# Side-chain changes in a minibinder against a Nocardiopsaceae PH domain-containing protein

A lone tyrosine, set between a small hydrophobic patch and a cluster of arginines, marked the helical site examined on the target, a PH domain-containing protein from Nocardiopsaceae. All structures, and every judgement of whether a change raised, lowered or preserved binding, were computed rather than measured.

Target sequence, possibly one domain of the protein: MTDPDLQLTPEEEDFYAKSSITVVFDIFADTATRIGGKYVHLADHAATEEERRHWKAKIYEVRDQRRAADPDDREALVAHIKRWQAEVARLKDR

Starting binder, 64 residues: MSEKDRKYIDLAEEFFGGDPVFSEFARALTAEELVELLKEARATADPDFARQIDFVLEELEKLQ

This is the structural model for those sequences.
Amino acid sequence: MTDPDLQLTPEEEDFYAKSSITVVFDIFADTATRIGGKYVHLADHAATEEERRHWKAKIYEVRDQRRAADPDDREALVAHIKRWQAEVARLKDR
Amino acid sequence: MSEKDRKYIDLAEEFFGGDPVFSEFARALTAEELVELLKEARATADPDFARQIDFVLEELEKLQ
């Protein structure tokens, strides 16, 4: 069974289908900033050097994904948006 | 353009590439001008963006 937190709701599906690609890319970039900032916070507050390296690697992973993204590939952009939003929610108490 | 300038610009683009203003403008900046641009952007940034800017500024410091 697919994790329901990673699936778009019907409302989200409708929104992303109707939004211009420019709007979708803006949301993608903003969401990357959101999760990246969260990873920086976690790295700064890590209890061990191993944990710090873990979160720092995540910062660079987001950078790589942002650089690699095709700004015209709506489906790929939305997949990143949903995945990163779920990660932010999962990490909200940390 | 110095090697330091090129290294600074390349690192900043790794994190902020895809913003047309940054990509096109950054190639004309010296390392010092880029740092000042990032500090100016930090002044109005939301907390997540400000943290990313601070992280990048720290990484740039390591290139000195």

Each mutant was made from and compared with the parent sequence, meaning the best design up to that point. Changes came in pairs, so their individual roles could only be inferred.

## Binder helices 1 and 4 and the nearby loop

The first mutant combined Glu14Gln and Arg51Asn. In helix 1, Glu14 had formed a salt bridge with target Arg63. In helix 4, Arg51 had lain against target Val40 and His41 and hydrogen-bonded to the Gly37 backbone. The predicted binding outlook was strongly positive, and both changes were carried forward. Gln14 hydrogen-bonded to target Arg63, while Asn51 kept the backbone bond and settled against target Gly37 and Val40, clear of His41. A short, neutral side chain may have better suited the shallow surface over the glycine.

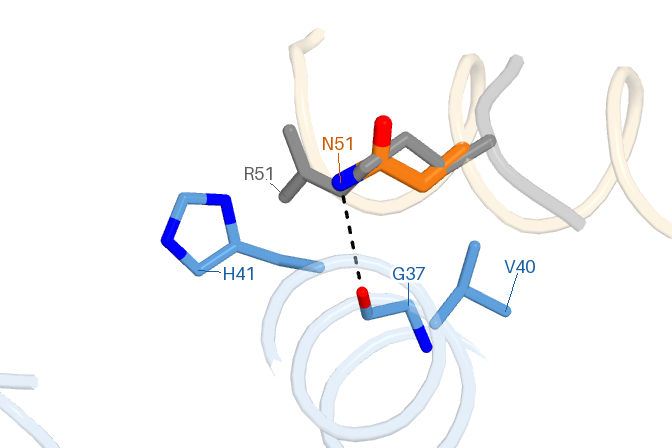
Arg51Asn beside target Gly37, Val40 and His41, with the old side chain gray, the new one orange and target residues blue. Here and below, any dashes link polar atoms that lie close in one sampled model; only those that persist from model to model count as bonds in the text.

Phe15Arg was paired with Asp48Ser. Phe15 had rested on target Tyr60 and Arg63, and Asp48 on target Arg34. With these changes, the binder was expected to grip far more loosely than the parent sequence. No reliable pose emerged. Adding positive charge and removing negative charge were both plausibly costly opposite so many arginines.

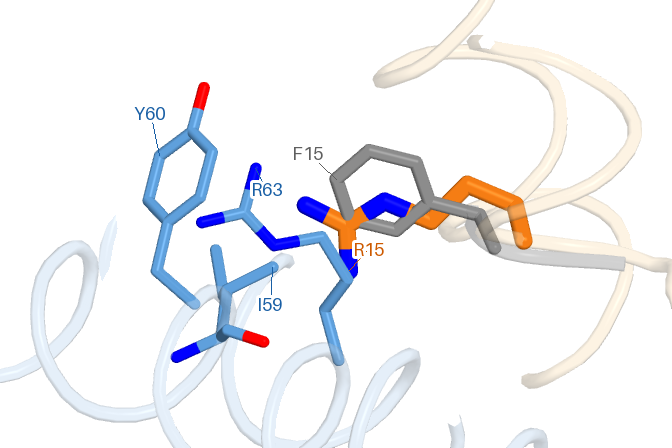
Phe15Arg laid onto the parent pose, near target Ile59, Tyr60 and Arg63.

Gly17Tyr and Phe55Trp were examined next. The backbone of loop residue Gly17 had hydrogen-bonded to target Arg66, and Phe55 had sat among target Val40, Lys56, Ile59 and Tyr60. The predicted call was greatly reduced binding. The binder could not be placed with confidence. The loop may have needed glycine's flexibility, or the indole may have been too large for the patch.

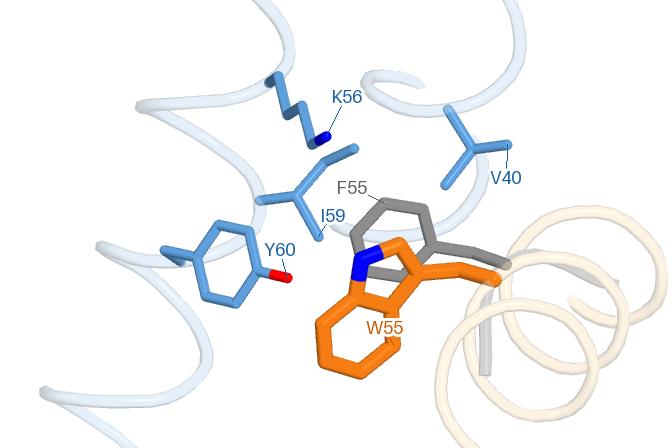
Phe55Trp laid onto the parent pose, among target Val40, Lys56, Ile59 and Tyr60.

Asp19Ser and Asp48Tyr replaced two aspartates, the first grazing target Thr33 and Arg66 and the second lying against target Arg34. This mutant was predicted to be a much weaker binder than the parent sequence. Its pose was uncertain, but a bulky, neutral ring at position 48 could have crowded target Arg34 while removing a favorable charge.

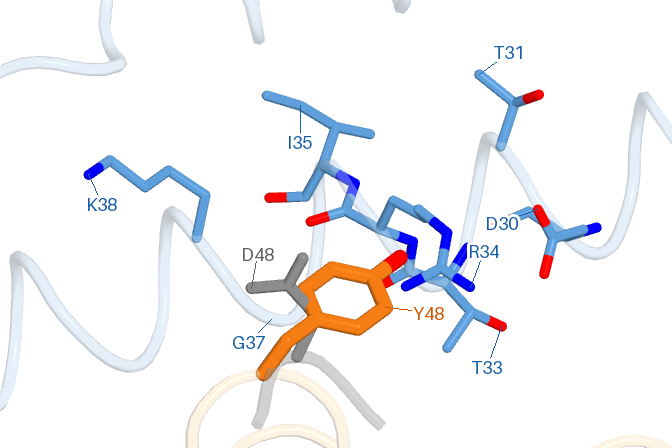
Asp48Tyr laid onto the parent pose, near target residues including Thr33, Arg34 and Lys38.

Asp19Ser was then combined with Phe49Thr. Asp19 had made only glancing contacts, while Phe49 had leaned on target Thr33. Modeling suggested a large gain in affinity, and this mutant became the parent sequence. Ser19 brushed target Ala29 and Arg66. Thr49 stayed on target Thr33 and was joined there by binder Gln52, although Asn51 lost its bond to the target backbone. The smaller residue may have let helix 4 seat better. The result also pointed toward Asp48Tyr as the liability in the preceding mutant.

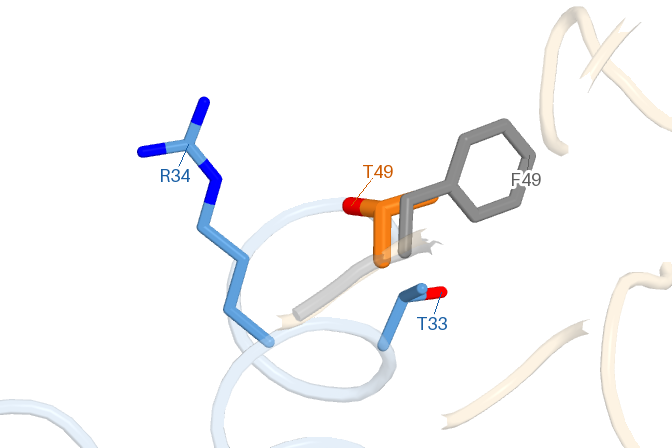
Phe49Thr beside target Thr33 and Arg34.

## Opposite the target's arginines

Gln14Tyr and Phe15Tyr altered neighbors in helix 1. Gln14 had contacted target Arg63 and Arg67, and Phe15 target Tyr60 and Arg63. The computed outlook for binding was strongly negative. Tyr14 touched both arginines but lacked glutamine's hydrogen bond, Tyr15 did not pack against target Tyr60, and binder Glu59 lost its hydrogen bond to that residue. The two phenols apparently fitted this surface less well.

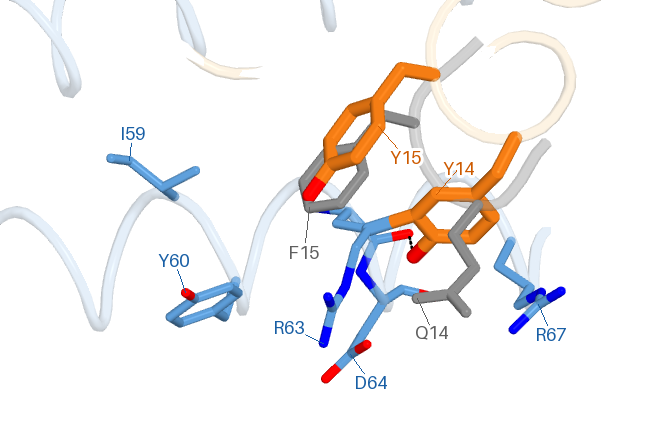
Gln14Tyr and Phe15Tyr near target residues including Tyr60, Arg63 and Arg67.

Ser19Glu accompanied Asp48Gly. Ser19 had skimmed target Ala29 and Arg66, and Asp48 had met target Arg34. Once both were replaced, the expected grip was far looser than that of the parent sequence. No dependable complex was obtained. Glycine removed an acidic side chain and might also have destabilized the start of helix 4.

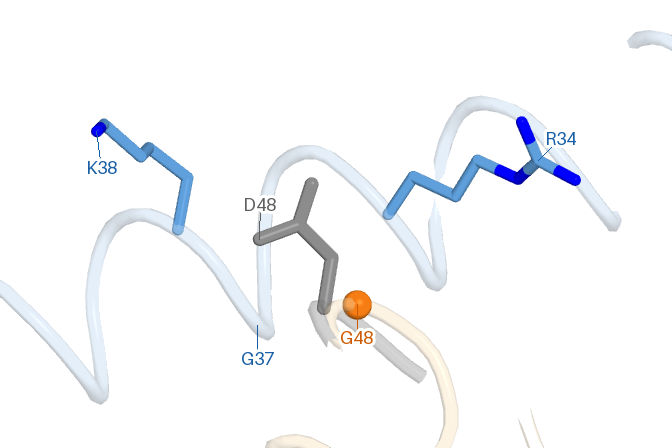
Asp48Gly laid onto the parent pose, beside target Arg34, Gly37 and Lys38.

Phe15Met and Asp46Gly were considered together. Phe15 had covered target Tyr60 and Arg63 and made a backbone hydrogen bond to Arg66, while binder loop residue Asp46 had formed a salt bridge with target Arg34. The prediction was sharply reduced binding. The binder adopted a different pose in which neither new residue held a steady contact, suggesting that one or both original residues had helped to orient it.

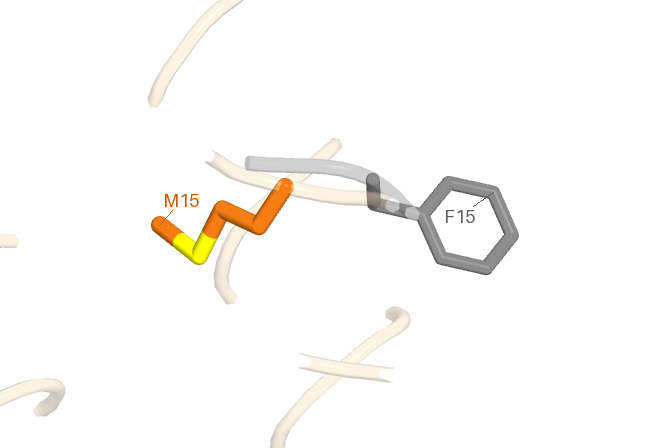
Phe15Met, with the parent binder laid onto the new pose and no target residue close enough to draw.

## Helix 4 and the target surface around Gly37

Gln52Trp and Phe55Ala redistributed bulk along helix 4. Gln52 had lain over target Thr33 and Gly36, and Phe55 over target Val40, Ile59 and Tyr60. The mutant was computed to bind far more weakly than the parent sequence. It had no well-defined pose. Alanine probably left the hydrophobic patch uncovered, and tryptophan may not have fitted so near the target backbone.

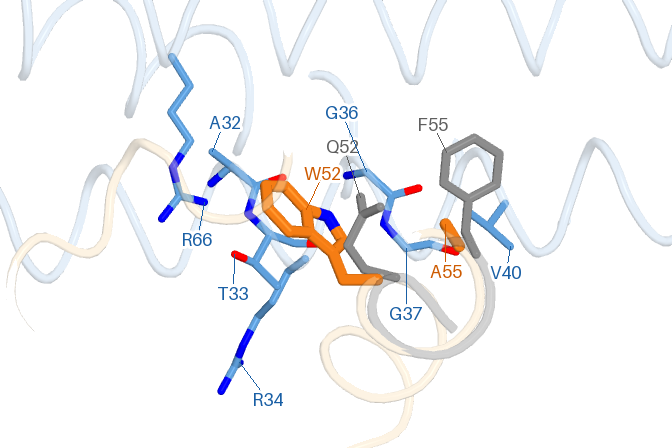
Gln52Trp and Phe55Ala laid onto the parent pose, near target residues including Thr33, Gly36 and Val40.

Gln14Glu and Asn51Glu exchanged amides for acids. Gln14 had hydrogen-bonded to target Arg63, and Asn51 had touched target Gly37 and Val40. Modeling indicated that the binder lost affinity. Glu14 restored the salt bridge, but Glu51 reached target His41 and approached the like charge of Asp44. That repulsion, along with the lost bond between binder Glu59 and target Tyr60, may have outweighed any benefit.

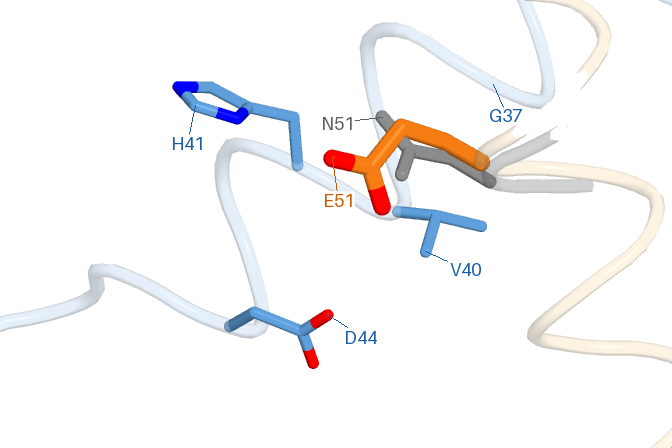
Asn51Glu beside target Gly37, Val40, His41 and Asp44.

Thr49Tyr and Gln52Asn changed two residues that had shared target Thr33. The predicted outlook was very unfavorable for binding. Tyr49 hydrogen-bonded to target Asp30 and contacted Thr33 and Arg34, while binder Asn52 bonded to the backbone of target Thr33 but no longer touched Gly36. These contacts did not readily explain the loss, although the weaker design again had an aromatic ring at position 49.

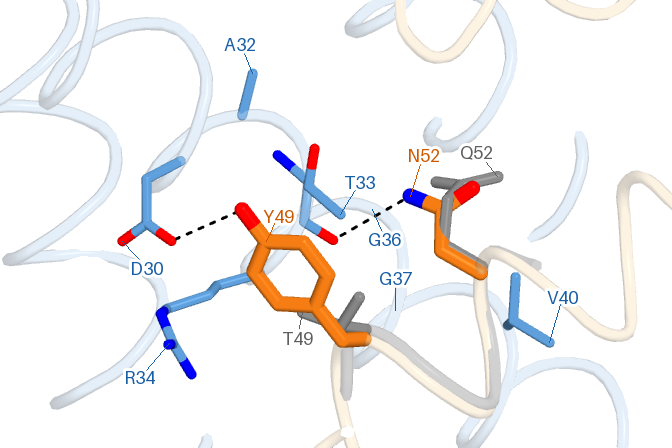
Thr49Tyr and Gln52Asn near target residues including Asp30, Thr33, Arg34 and Gly36.

Asp48Trp was joined by Asn51Thr. Asp48 had abutted target Arg34, and Asn51 target Gly37 and Val40. The resulting binder was expected to hold the target much less tightly than the parent sequence. Its placement was unresolved. Loss of the small acid at position 48 was again a possible cause, as was the branched shape of threonine at 51.

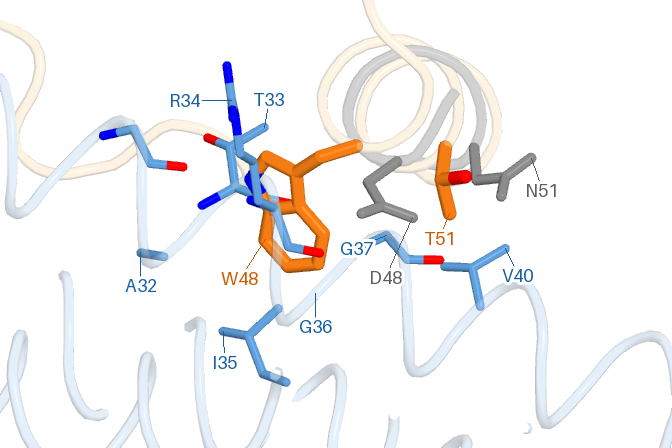
Asp48Trp and Asn51Thr laid onto the parent pose, near target residues including Arg34, Gly37 and Val40.

Gln52Ser shortened the side chain over target Thr33 and Gly36, and Phe55Tyr added a hydroxyl to the ring on target Val40, Ile59 and Tyr60. This mutant was predicted to be a far weaker binder than the parent sequence. No trustworthy pose was found. The hydroxyl may have been costly to bury, or serine too short to replace glutamine.

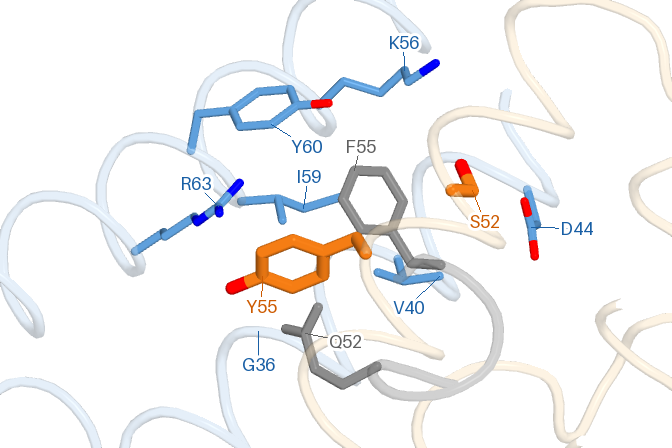
Gln52Ser and Phe55Tyr near target residues including Gly36, Val40, Ile59 and Tyr60.

## The edges of the interface

Phe16Leu and Phe25Arg replaced two binder phenylalanines. Phe16 had made a backbone hydrogen bond to target Arg66, whereas binder Phe25, in helix 2, had no lasting target contact. Modeling suggested a gain in affinity, and both changes entered the parent sequence. Leu16 only grazed target Thr33 and Arg66, and Arg25 made no stable contact. Elsewhere, Phe15 reached target Ile59 and Gln52 bonded to the backbone of target Gly37, while Glu59 lost its bond to target Tyr60. The benefit was probably indirect, through a shift in how the binder sat.

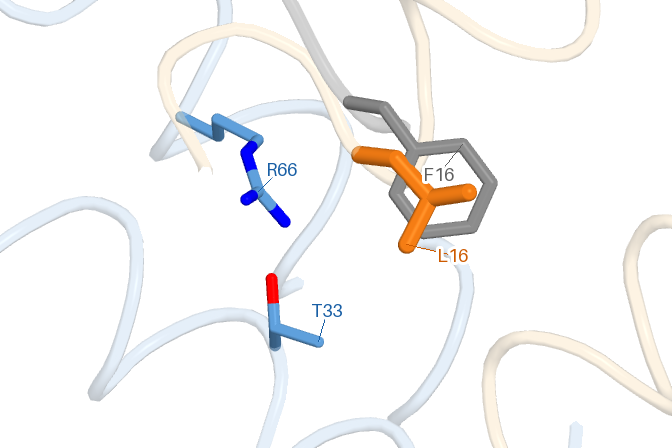
Phe16Leu beside target Thr33 and Arg66.

Gly18Met and Asn51His were assessed next. Gly18 had lightly touched target Phe25, Asp26 and Ala29, and Asn51 had rested on target Gly37 and Val40. The computed call was reduced binding. Met18 merely brushed target Ala29, His51 extended to target His41, and Gln52 lost its bond to the target backbone. As with arginine and glutamate, a residue at 51 large enough to reach target His41 accompanied the poorer result, perhaps by displacing helix 4.

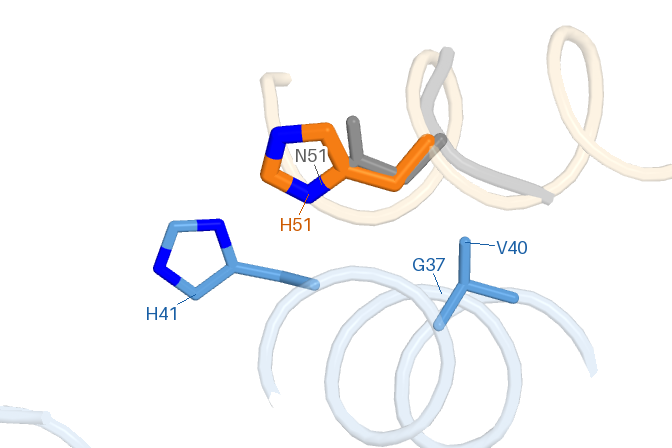
Asn51His beside target Gly37, Val40 and His41.

## Around target Tyr60 and Arg34

Phe55His was paired with Glu59Leu. Phe55 had occupied the hydrophobic patch, while Glu59 had only skirted target Tyr60. The modeled binding outlook was strongly negative. The complex was poorly defined, possibly because the smaller, more polar imidazole could not stand in for a phenyl ring.

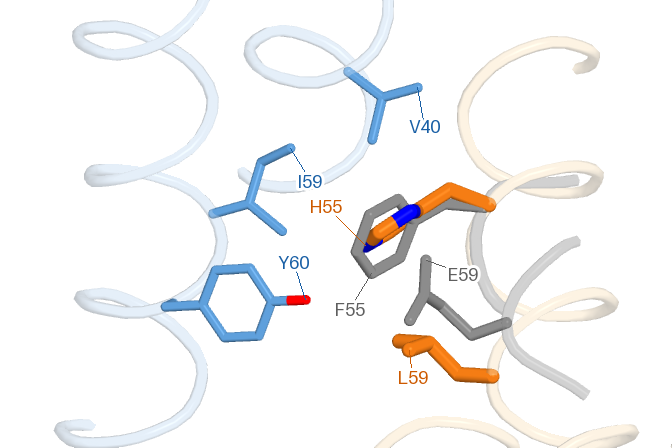
Phe55His and Glu59Leu laid onto the parent pose, beside target Val40, Ile59 and Tyr60.

Asp46Asn and Glu59Arg replaced, respectively, the salt-bridge partner of target Arg34 and the acid bordering target Tyr60. With both changes made, the binder was predicted to grip far more loosely than the parent sequence. No convincing pose resulted. Asparagine could not form the ion pair, and arginine may have been repelled by the basic site.

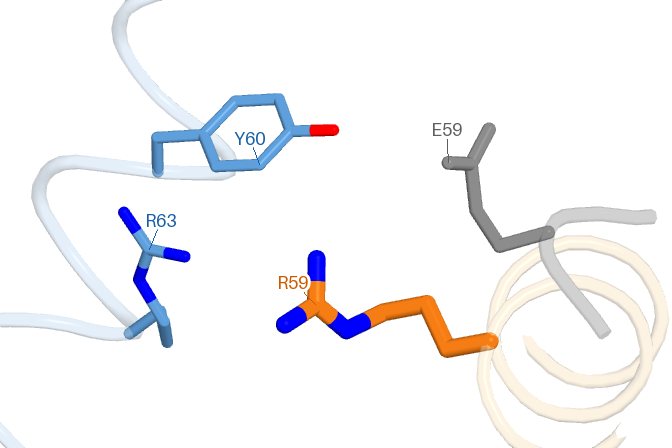
Glu59Arg laid onto the parent pose, near target Tyr60 and Arg63.

Phe15Trp was combined with Asp48Tyr. Phe15 had nestled against target Ile59, Tyr60 and Arg63, and Asp48 against target Arg34. The mutant was computed to be a much weaker binder than the parent sequence. It could not be positioned reliably. Either larger side chain might have crowded the interface, and the charge at 48 was again lost.

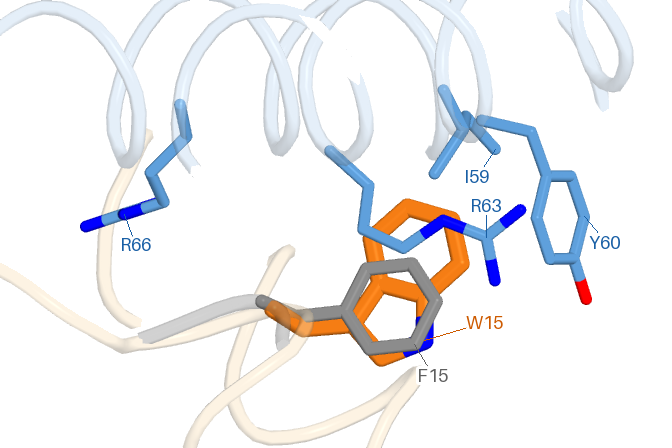
Phe15Trp laid onto the parent pose, among target Ile59, Tyr60, Arg63 and Arg66.

## The interface as a whole

The best design carried Glu14Gln, Phe16Leu, Asp19Ser, Phe25Arg, Phe49Thr and Arg51Asn. It had a confidently modeled interface and was predicted to bind far better than the starting binder.

Final sequence: MSEKDRKYIDLAEQFLGGSPVFSERARALTAEELVELLKEARATADPDTANQIDFVLEELEKLQ

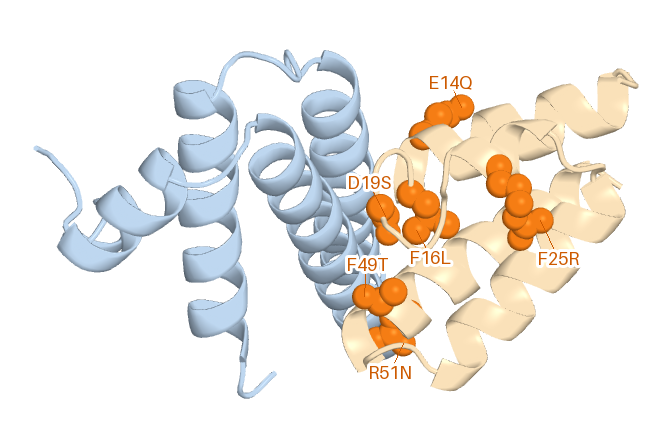
The final complex, with the target pale blue, the binder pale orange and side chains that differ from the start as orange spheres.

The predictions favored phenylalanines at binder positions 15 and 55, flanking target Ile59 and Tyr60, and aspartates at 46 and 48 beside target Arg34. Along target Thr33 to Val40, they preferred neutral polar side chains of modest size, namely binder Thr49, Asn51 and Gln52. Hydrogen bonds from Gln14 to target Arg63, and from the backbone of Phe15 and Gly17 to target Arg66, completed the interface. Within the limits of paired changes, the predictions argued against replacing either interface phenylalanine, even with another aromatic residue, removing either aspartate, placing a ring at 49, or putting a larger or charged side chain at 51.